User: A binder at this site has to cover greasy helical side chains while accommodating the polar groups and loop backbone beside them. The target is a response regulator transcription factor from Streptomyces, possibly just one domain of it, and the binder is an 85-residue minibinder.

Target: MASLTPREHETLAHMAAGLTNAAVAARMEISQRAVEKHTAMLFDKLEIPRTTATHRRVQAVLRYLEGQEGDPP

Starting binder: SYAAERARVATLIRFLTRETALLQKEIDAKGREARGGEAKKVARLDRALKRLRRKLKARAADPHTTPRQLIDILRSWHSIWSRLQ

Reply: All structures and binding changes here are computed, not measured. Each trial is compared with the template, the best design so far. That is initially the starting binder, which has no reliably predicted position on the target.

User: Explain what F15I/R18Q/I71Y does to binding.

Reply: It is predicted to impair binding. The binder's first helix loses an aromatic ring and a positive charge, while its third gains a bulky tyrosine. Neither design docks convincingly, so contacts cannot explain the decline.

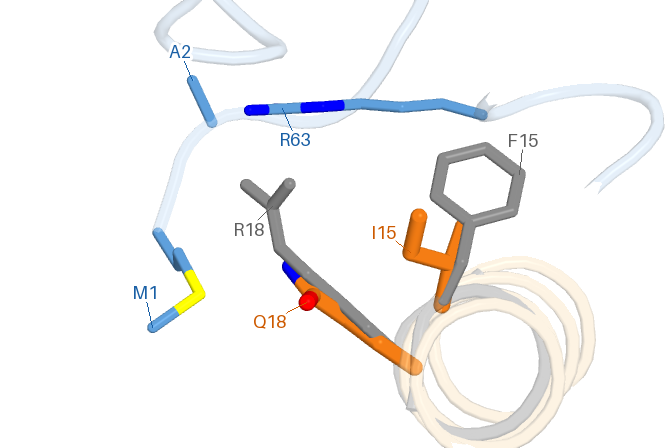
F15I/R18Q near target Met1, Ala2 and Arg63, with the old binder laid onto the new pose, old side chains gray, new ones orange and target residues blue. In every panel, a dashed line is a polar contact in that particular model; only those that persist from model to model count as bonds in the text.

User: How does W81A fare against the template?

Reply: It fares about equally in the prediction. The edit strips a large ring from the third helix, and the alanine left behind makes no consistent contact with the target. The template stays.

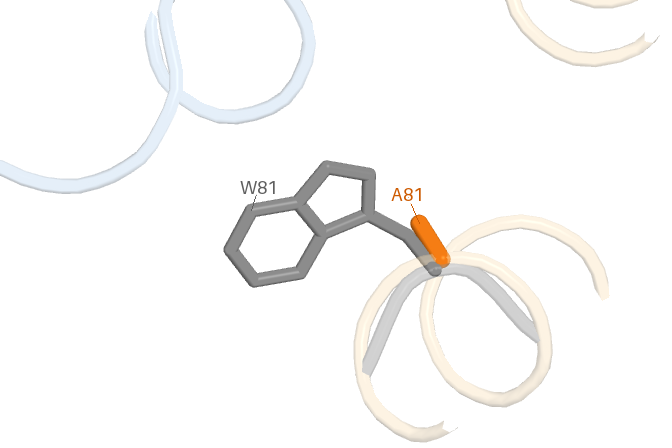
W81A, with the old binder overlaid on the new pose and no target residue near enough to draw.

User: Report the expected binding outcome of P67M.

Reply: Likely comparable to the template. A flexible methionine replaces a rigid proline at the start of the third helix, but it only grazes target Leu65 and is not kept.

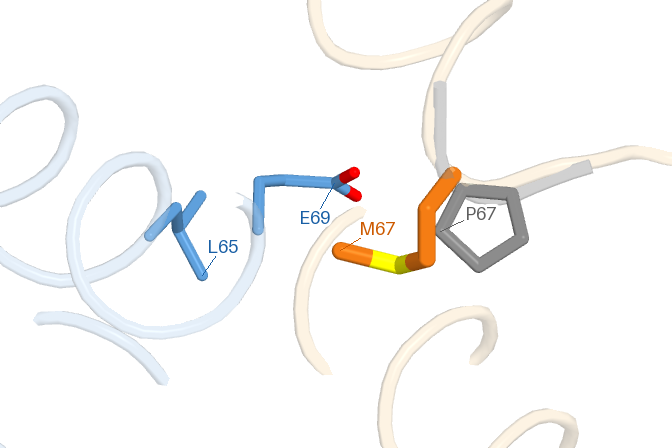
P67M beside target Leu65 and Glu69.

User: With L74E, would the complex be more or less stable?

Reply: Less stable, as modelled. A nonpolar side chain in the third helix becomes a carboxylate, which is costly to bury. That may be the reason, though neither design has a dependable pose.

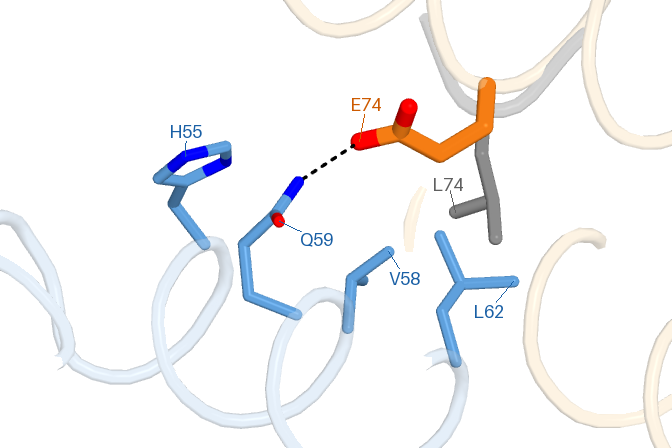
L74E near target His55, Val58, Gln59 and Leu62, with the old binder overlaid on the new pose.

User: Would T11L/F15I/R18W be worth keeping?

Reply: No, predicted binding declines. The first helix becomes greasier overall, yet the binder still finds no settled position, and no single edit can be blamed.

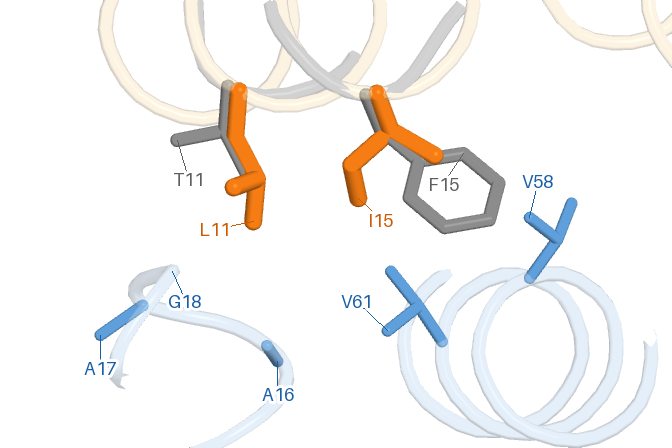
T11L/F15I near target Ala16, Ala17, Gly18, Val58 and Val61, with the old binder superimposed.

User: What does R18T/R68Y/W81T do to binding?

Reply: It impairs computed binding. Two arginines go, and the first and third helices each gain a threonine, a relatively poor helix former. Placement remains uncertain, leaving the cause open.

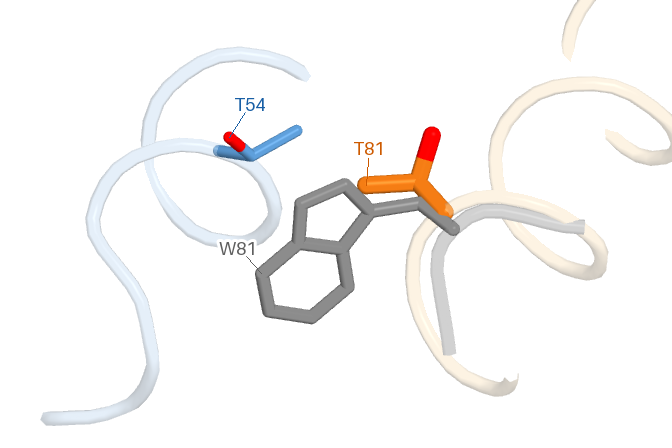
W81T near target Thr54, with the old binder superimposed.

User: How does E19Q fare?

Reply: About equally, by prediction. Glutamine keeps the size of this first-helix glutamate but removes its charge. With neither version reliably docked, the trial says little about that charge in a formed interface.

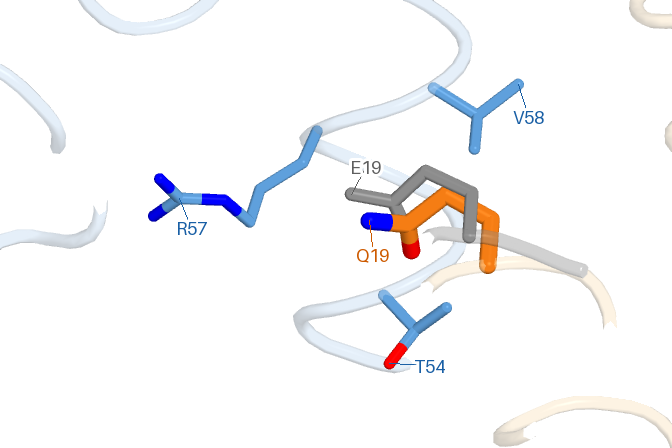
E19Q near target Thr54, Arg57 and Val58.

User: What is the expected outcome of R14I/E19F/W81H?

Reply: Likely impaired relative to the template. Two charged residues in the first helix turn hydrophobic, and the third helix gets a smaller, more polar ring. There are no trustworthy contacts to account for the result.

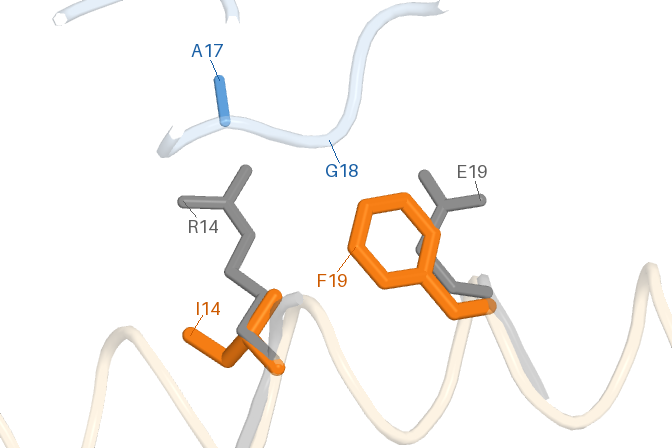
R14I/E19F near target Ala17 and Gly18, with the old binder superimposed.

User: Would R14Y make the complex more or less stable?

Reply: About equally stable in the model. Tyrosine can still donate a hydrogen bond from the first helix, though it lacks arginine's charge. The binding arrangement stays unresolved.

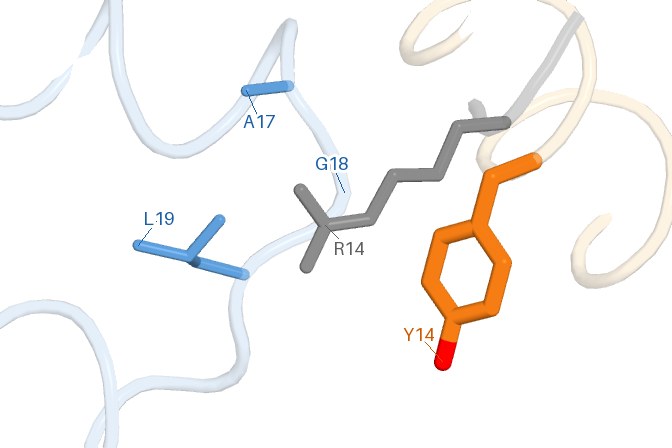
R14Y near target Ala17, Gly18 and Leu19.

User: Is R68Y/H78S/W81L worth adopting?

Reply: No, binding is expected to decline. The third helix loses a charge at position 68 and rings at 78 and 81. These effects cannot be separated, and neither pose is firm enough to interpret.

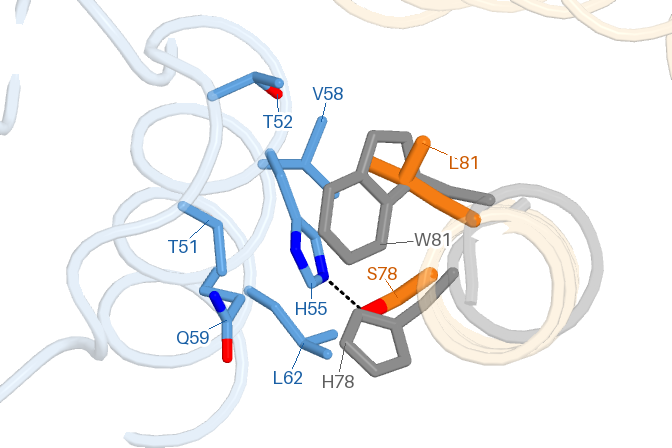
H78S/W81L near target Thr51, Thr52, His55, Val58, Gln59 and Leu62.

User: Explain what S76A does to binding.

Reply: It leaves predicted binding essentially unchanged. Alanine generally suits a helix better than serine, but this third-helix edit brings no definite pose. The starting binder is still the template.

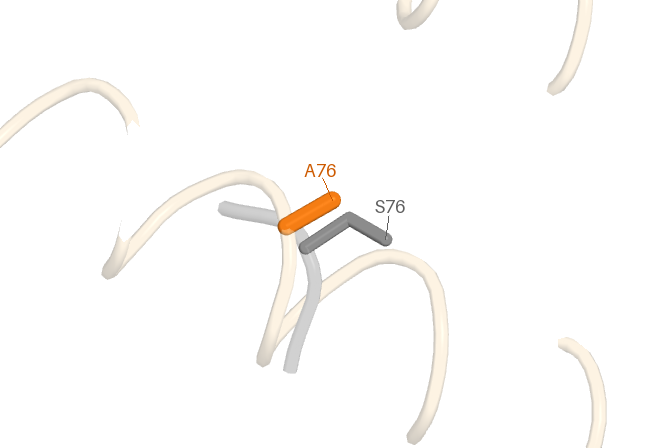
S76A, with no target residue near enough to draw.

User: How does P67M/R75M/W77V fare?

Reply: It fares far better in the prediction and becomes the template. The third helix, previously without a clear placement, now rests Met75 against target Leu62 and Val77 against target Val58, while Met67 brushes target Leu65 and Glu69.

Swapping a charged arginine and a bulky tryptophan for moderate nonpolar side chains plausibly lets the helix fit this hydrophobic stretch. P67M alone makes little difference, which points toward the other two edits or the combination, but neither of those two is isolated.

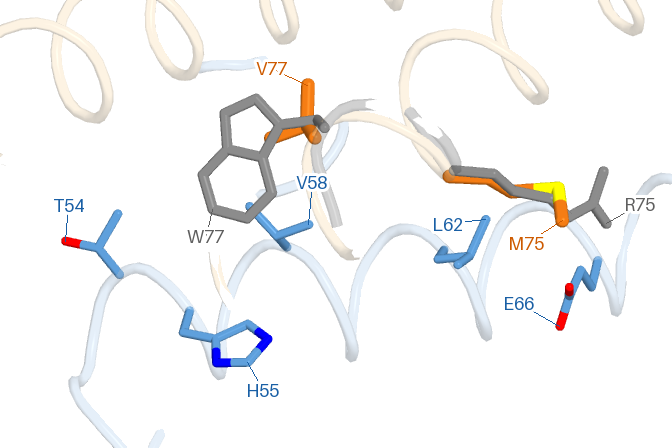
R75M/W77V near target Thr54, His55, Val58, Leu62 and Glu66.

User: Report the expected outcome of M67E.

Reply: Likely comparable, so Met67 stays. Glutamate still skims target Leu65 but no longer target Glu69, and binder Ile71 also loses its contact with Glu69. Proline, methionine and glutamate differ little in direct comparisons, suggesting that position 67 lies on a tolerant rim.

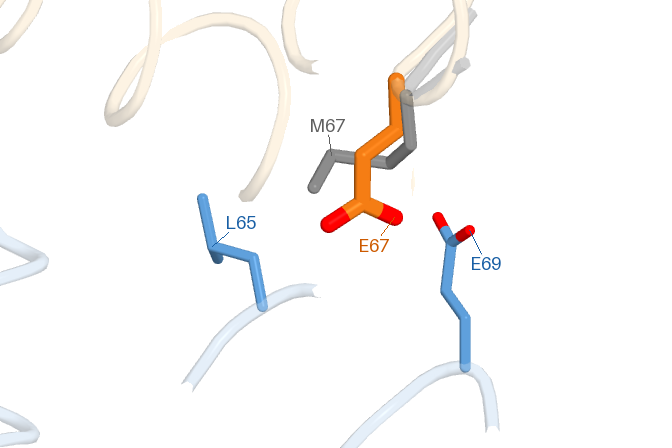
M67E beside target Leu65 and Glu69.

User: If W81A went into this template, would the complex be more or less stable?

Reply: More stable, as modelled, and the edit is carried forward. Binder Trp81 lies against target Thr54 and His55, whereas alanine touches only His55. In the binder's first helix, Glu26 gains a hydrogen bond to target Thr54, Glu19 meets target Arg57, and Phe15 trades target Arg57 for Val58. Binder Ile71 loses contact with target Leu65 and Glu69.

Removing the ring may let the first helix seat better. The same edit is neutral in the starting binder, perhaps because making room helps only once the binder has a defined position.

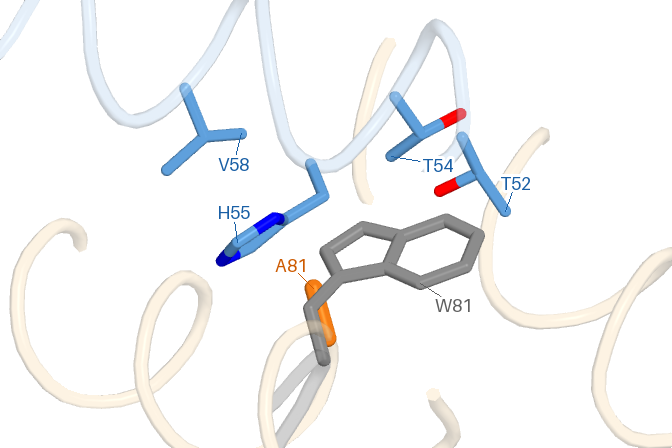
W81A near target Thr52, Thr54, His55 and Val58.

User: Would T11G be worth keeping?

Reply: Yes, predicted binding improves greatly, and this becomes the template. In the first helix, Thr11 presses on target Ala17, while glycine only lightly meets target Ala16, Ala17 and Gly18. Binder Arg14 and Arg18 gain hydrogen bonds to the backbone of target Ala17 and Gly18, respectively, and Arg18 no longer sits close to the like charge of target Arg57. Binder Phe15 leaves target Ala16 and Gly18 and regains Arg57.

Glycine usually costs helix stability. Here the missing side chain probably repays that by letting the arginines reach the target's backbone.

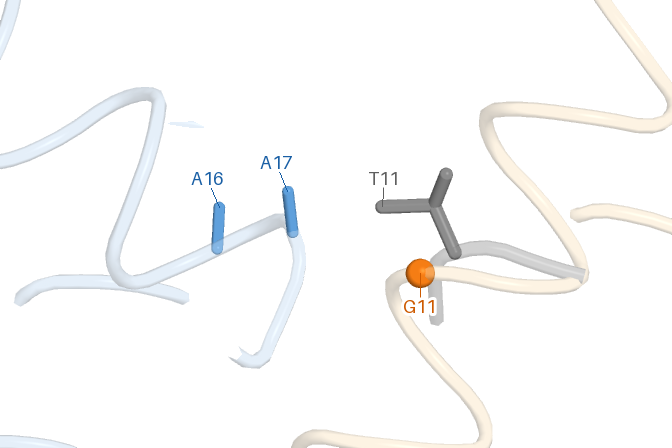
T11G beside target Ala16 and Ala17.

User: What does L23R do to binding?

Reply: It is predicted to impair binding severely. Leu23, in the first helix, hardly reaches target Thr54. Arginine makes fuller contact there, but the hydrogen bonds from binder Glu26 to Thr54 and from binder Ser82 to target His55 disappear. Binder Met67 also loses its packing against target Leu65, and binder Arg18 again approaches target Arg57. The long, charged side chain seems to buy one contact by unsettling the wider interface.

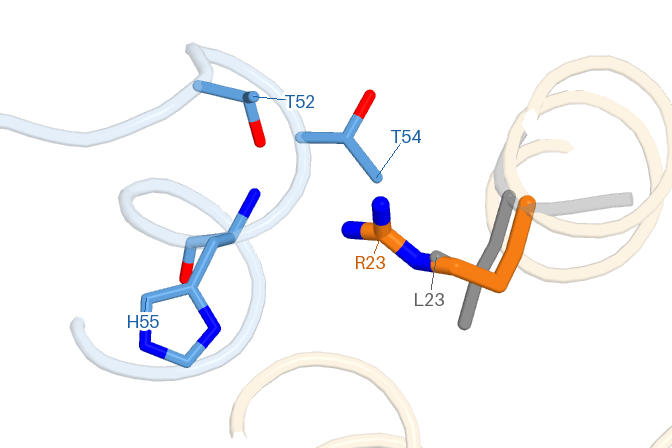
L23R near target Thr52, Thr54 and His55.

User: How does L22R fare by comparison with the template?

Reply: About equally in the prediction, so it is not adopted. This first-helix leucine has only glancing contact with target Thr54 and Arg57. Arginine puts a positive charge near Arg57, and binder Arg18 loses its hydrogen bond to the backbone of target Leu19 and its contact with target Thr20. These changes look unfavorable, so the contacts do not explain the tolerance.

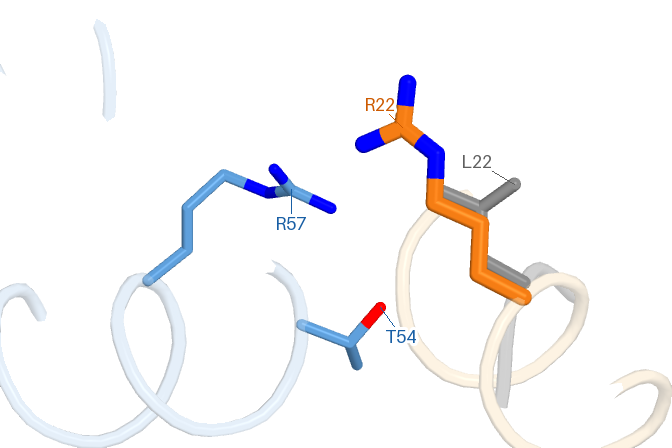
L22R near target Thr54 and Arg57.

User: Report the expected outcome of G11I/A81S/S82Y.

Reply: Likely impaired, by a wide margin. In the template, Gly11 lies by target Ala17, Ala81 rests on target His55, and Ser82 hydrogen-bonds to that histidine. The variant has no credible pose at all. Added bulk at 11 and 82 could obstruct both helices, but the trial cannot divide the blame among the three edits.

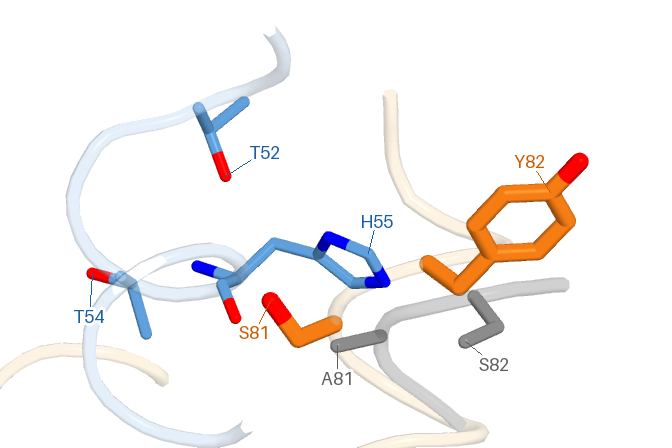
A81S/S82Y near target Thr52, Thr54 and His55.

User: With R44E, would the complex be more or less stable?

Reply: About equally stable, as computed, and the template stays. Position 44 is in the second helix, where neither side chain keeps contact with the target, which probably explains why reversing the charge matters so little.

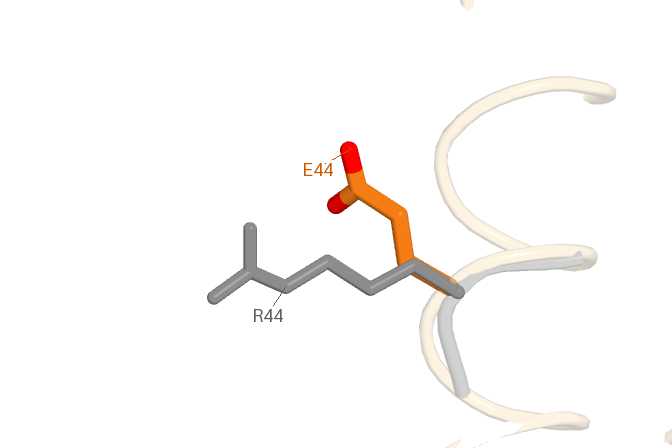
R44E, with no target residue near enough to draw.

User: Which design comes out best overall?

Reply: The one carrying T11G/P67M/R75M/W77V/W81A. It is predicted to bind far better than the start, with a confidently modelled interface.

Its sequence: SYAAERARVAGLIRFLTRETALLQKEIDAKGREARGGEAKKVARLDRALKRLRRKLKARAADPHTTMRQLIDILMSVHSIASRLQ

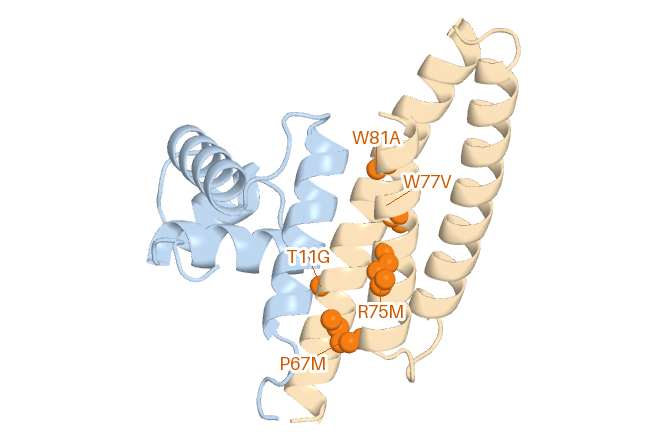
The whole final complex, with the target pale blue, the binder pale orange and side chains that differ from the start as orange spheres.

User: What does this target want from a binder?

Reply: The predictions favor a nonpolar center supplied by the binder's first and third helices. Binder Phe15 lies against target Met15, Arg57, Val58 and Val61. Binder Leu74, Met75, Val77 and His78 together cover target Val58, Gln59, Val61 and Leu62, while binder Leu12, Met67 and Ile71 meet target Leu65. Moderate hydrophobic side chains at 75 and 77 are supported as part of a combination.

Around that center they favor polar partners. Binder Arg14 and Arg18 hydrogen-bond to the target backbone from Ala17 to Leu19, and binder Glu19 forms a salt bridge with target Arg57. Binder Glu26, Ser82 and Gln85 hydrogen-bond to target Thr54, His55 and the backbone of Thr52, respectively. These roles rest mainly on the modelled structure.

The clearest single-edit preferences are for small residues where the helices approach the target: glycine at binder position 11 and, once the third helix is seated, alanine at 81. Binder positions 22, 44 and 67 tolerate the charges tried. The predictions argue against arginine at 23, glutamate at 74, and bulk at 11 or 81.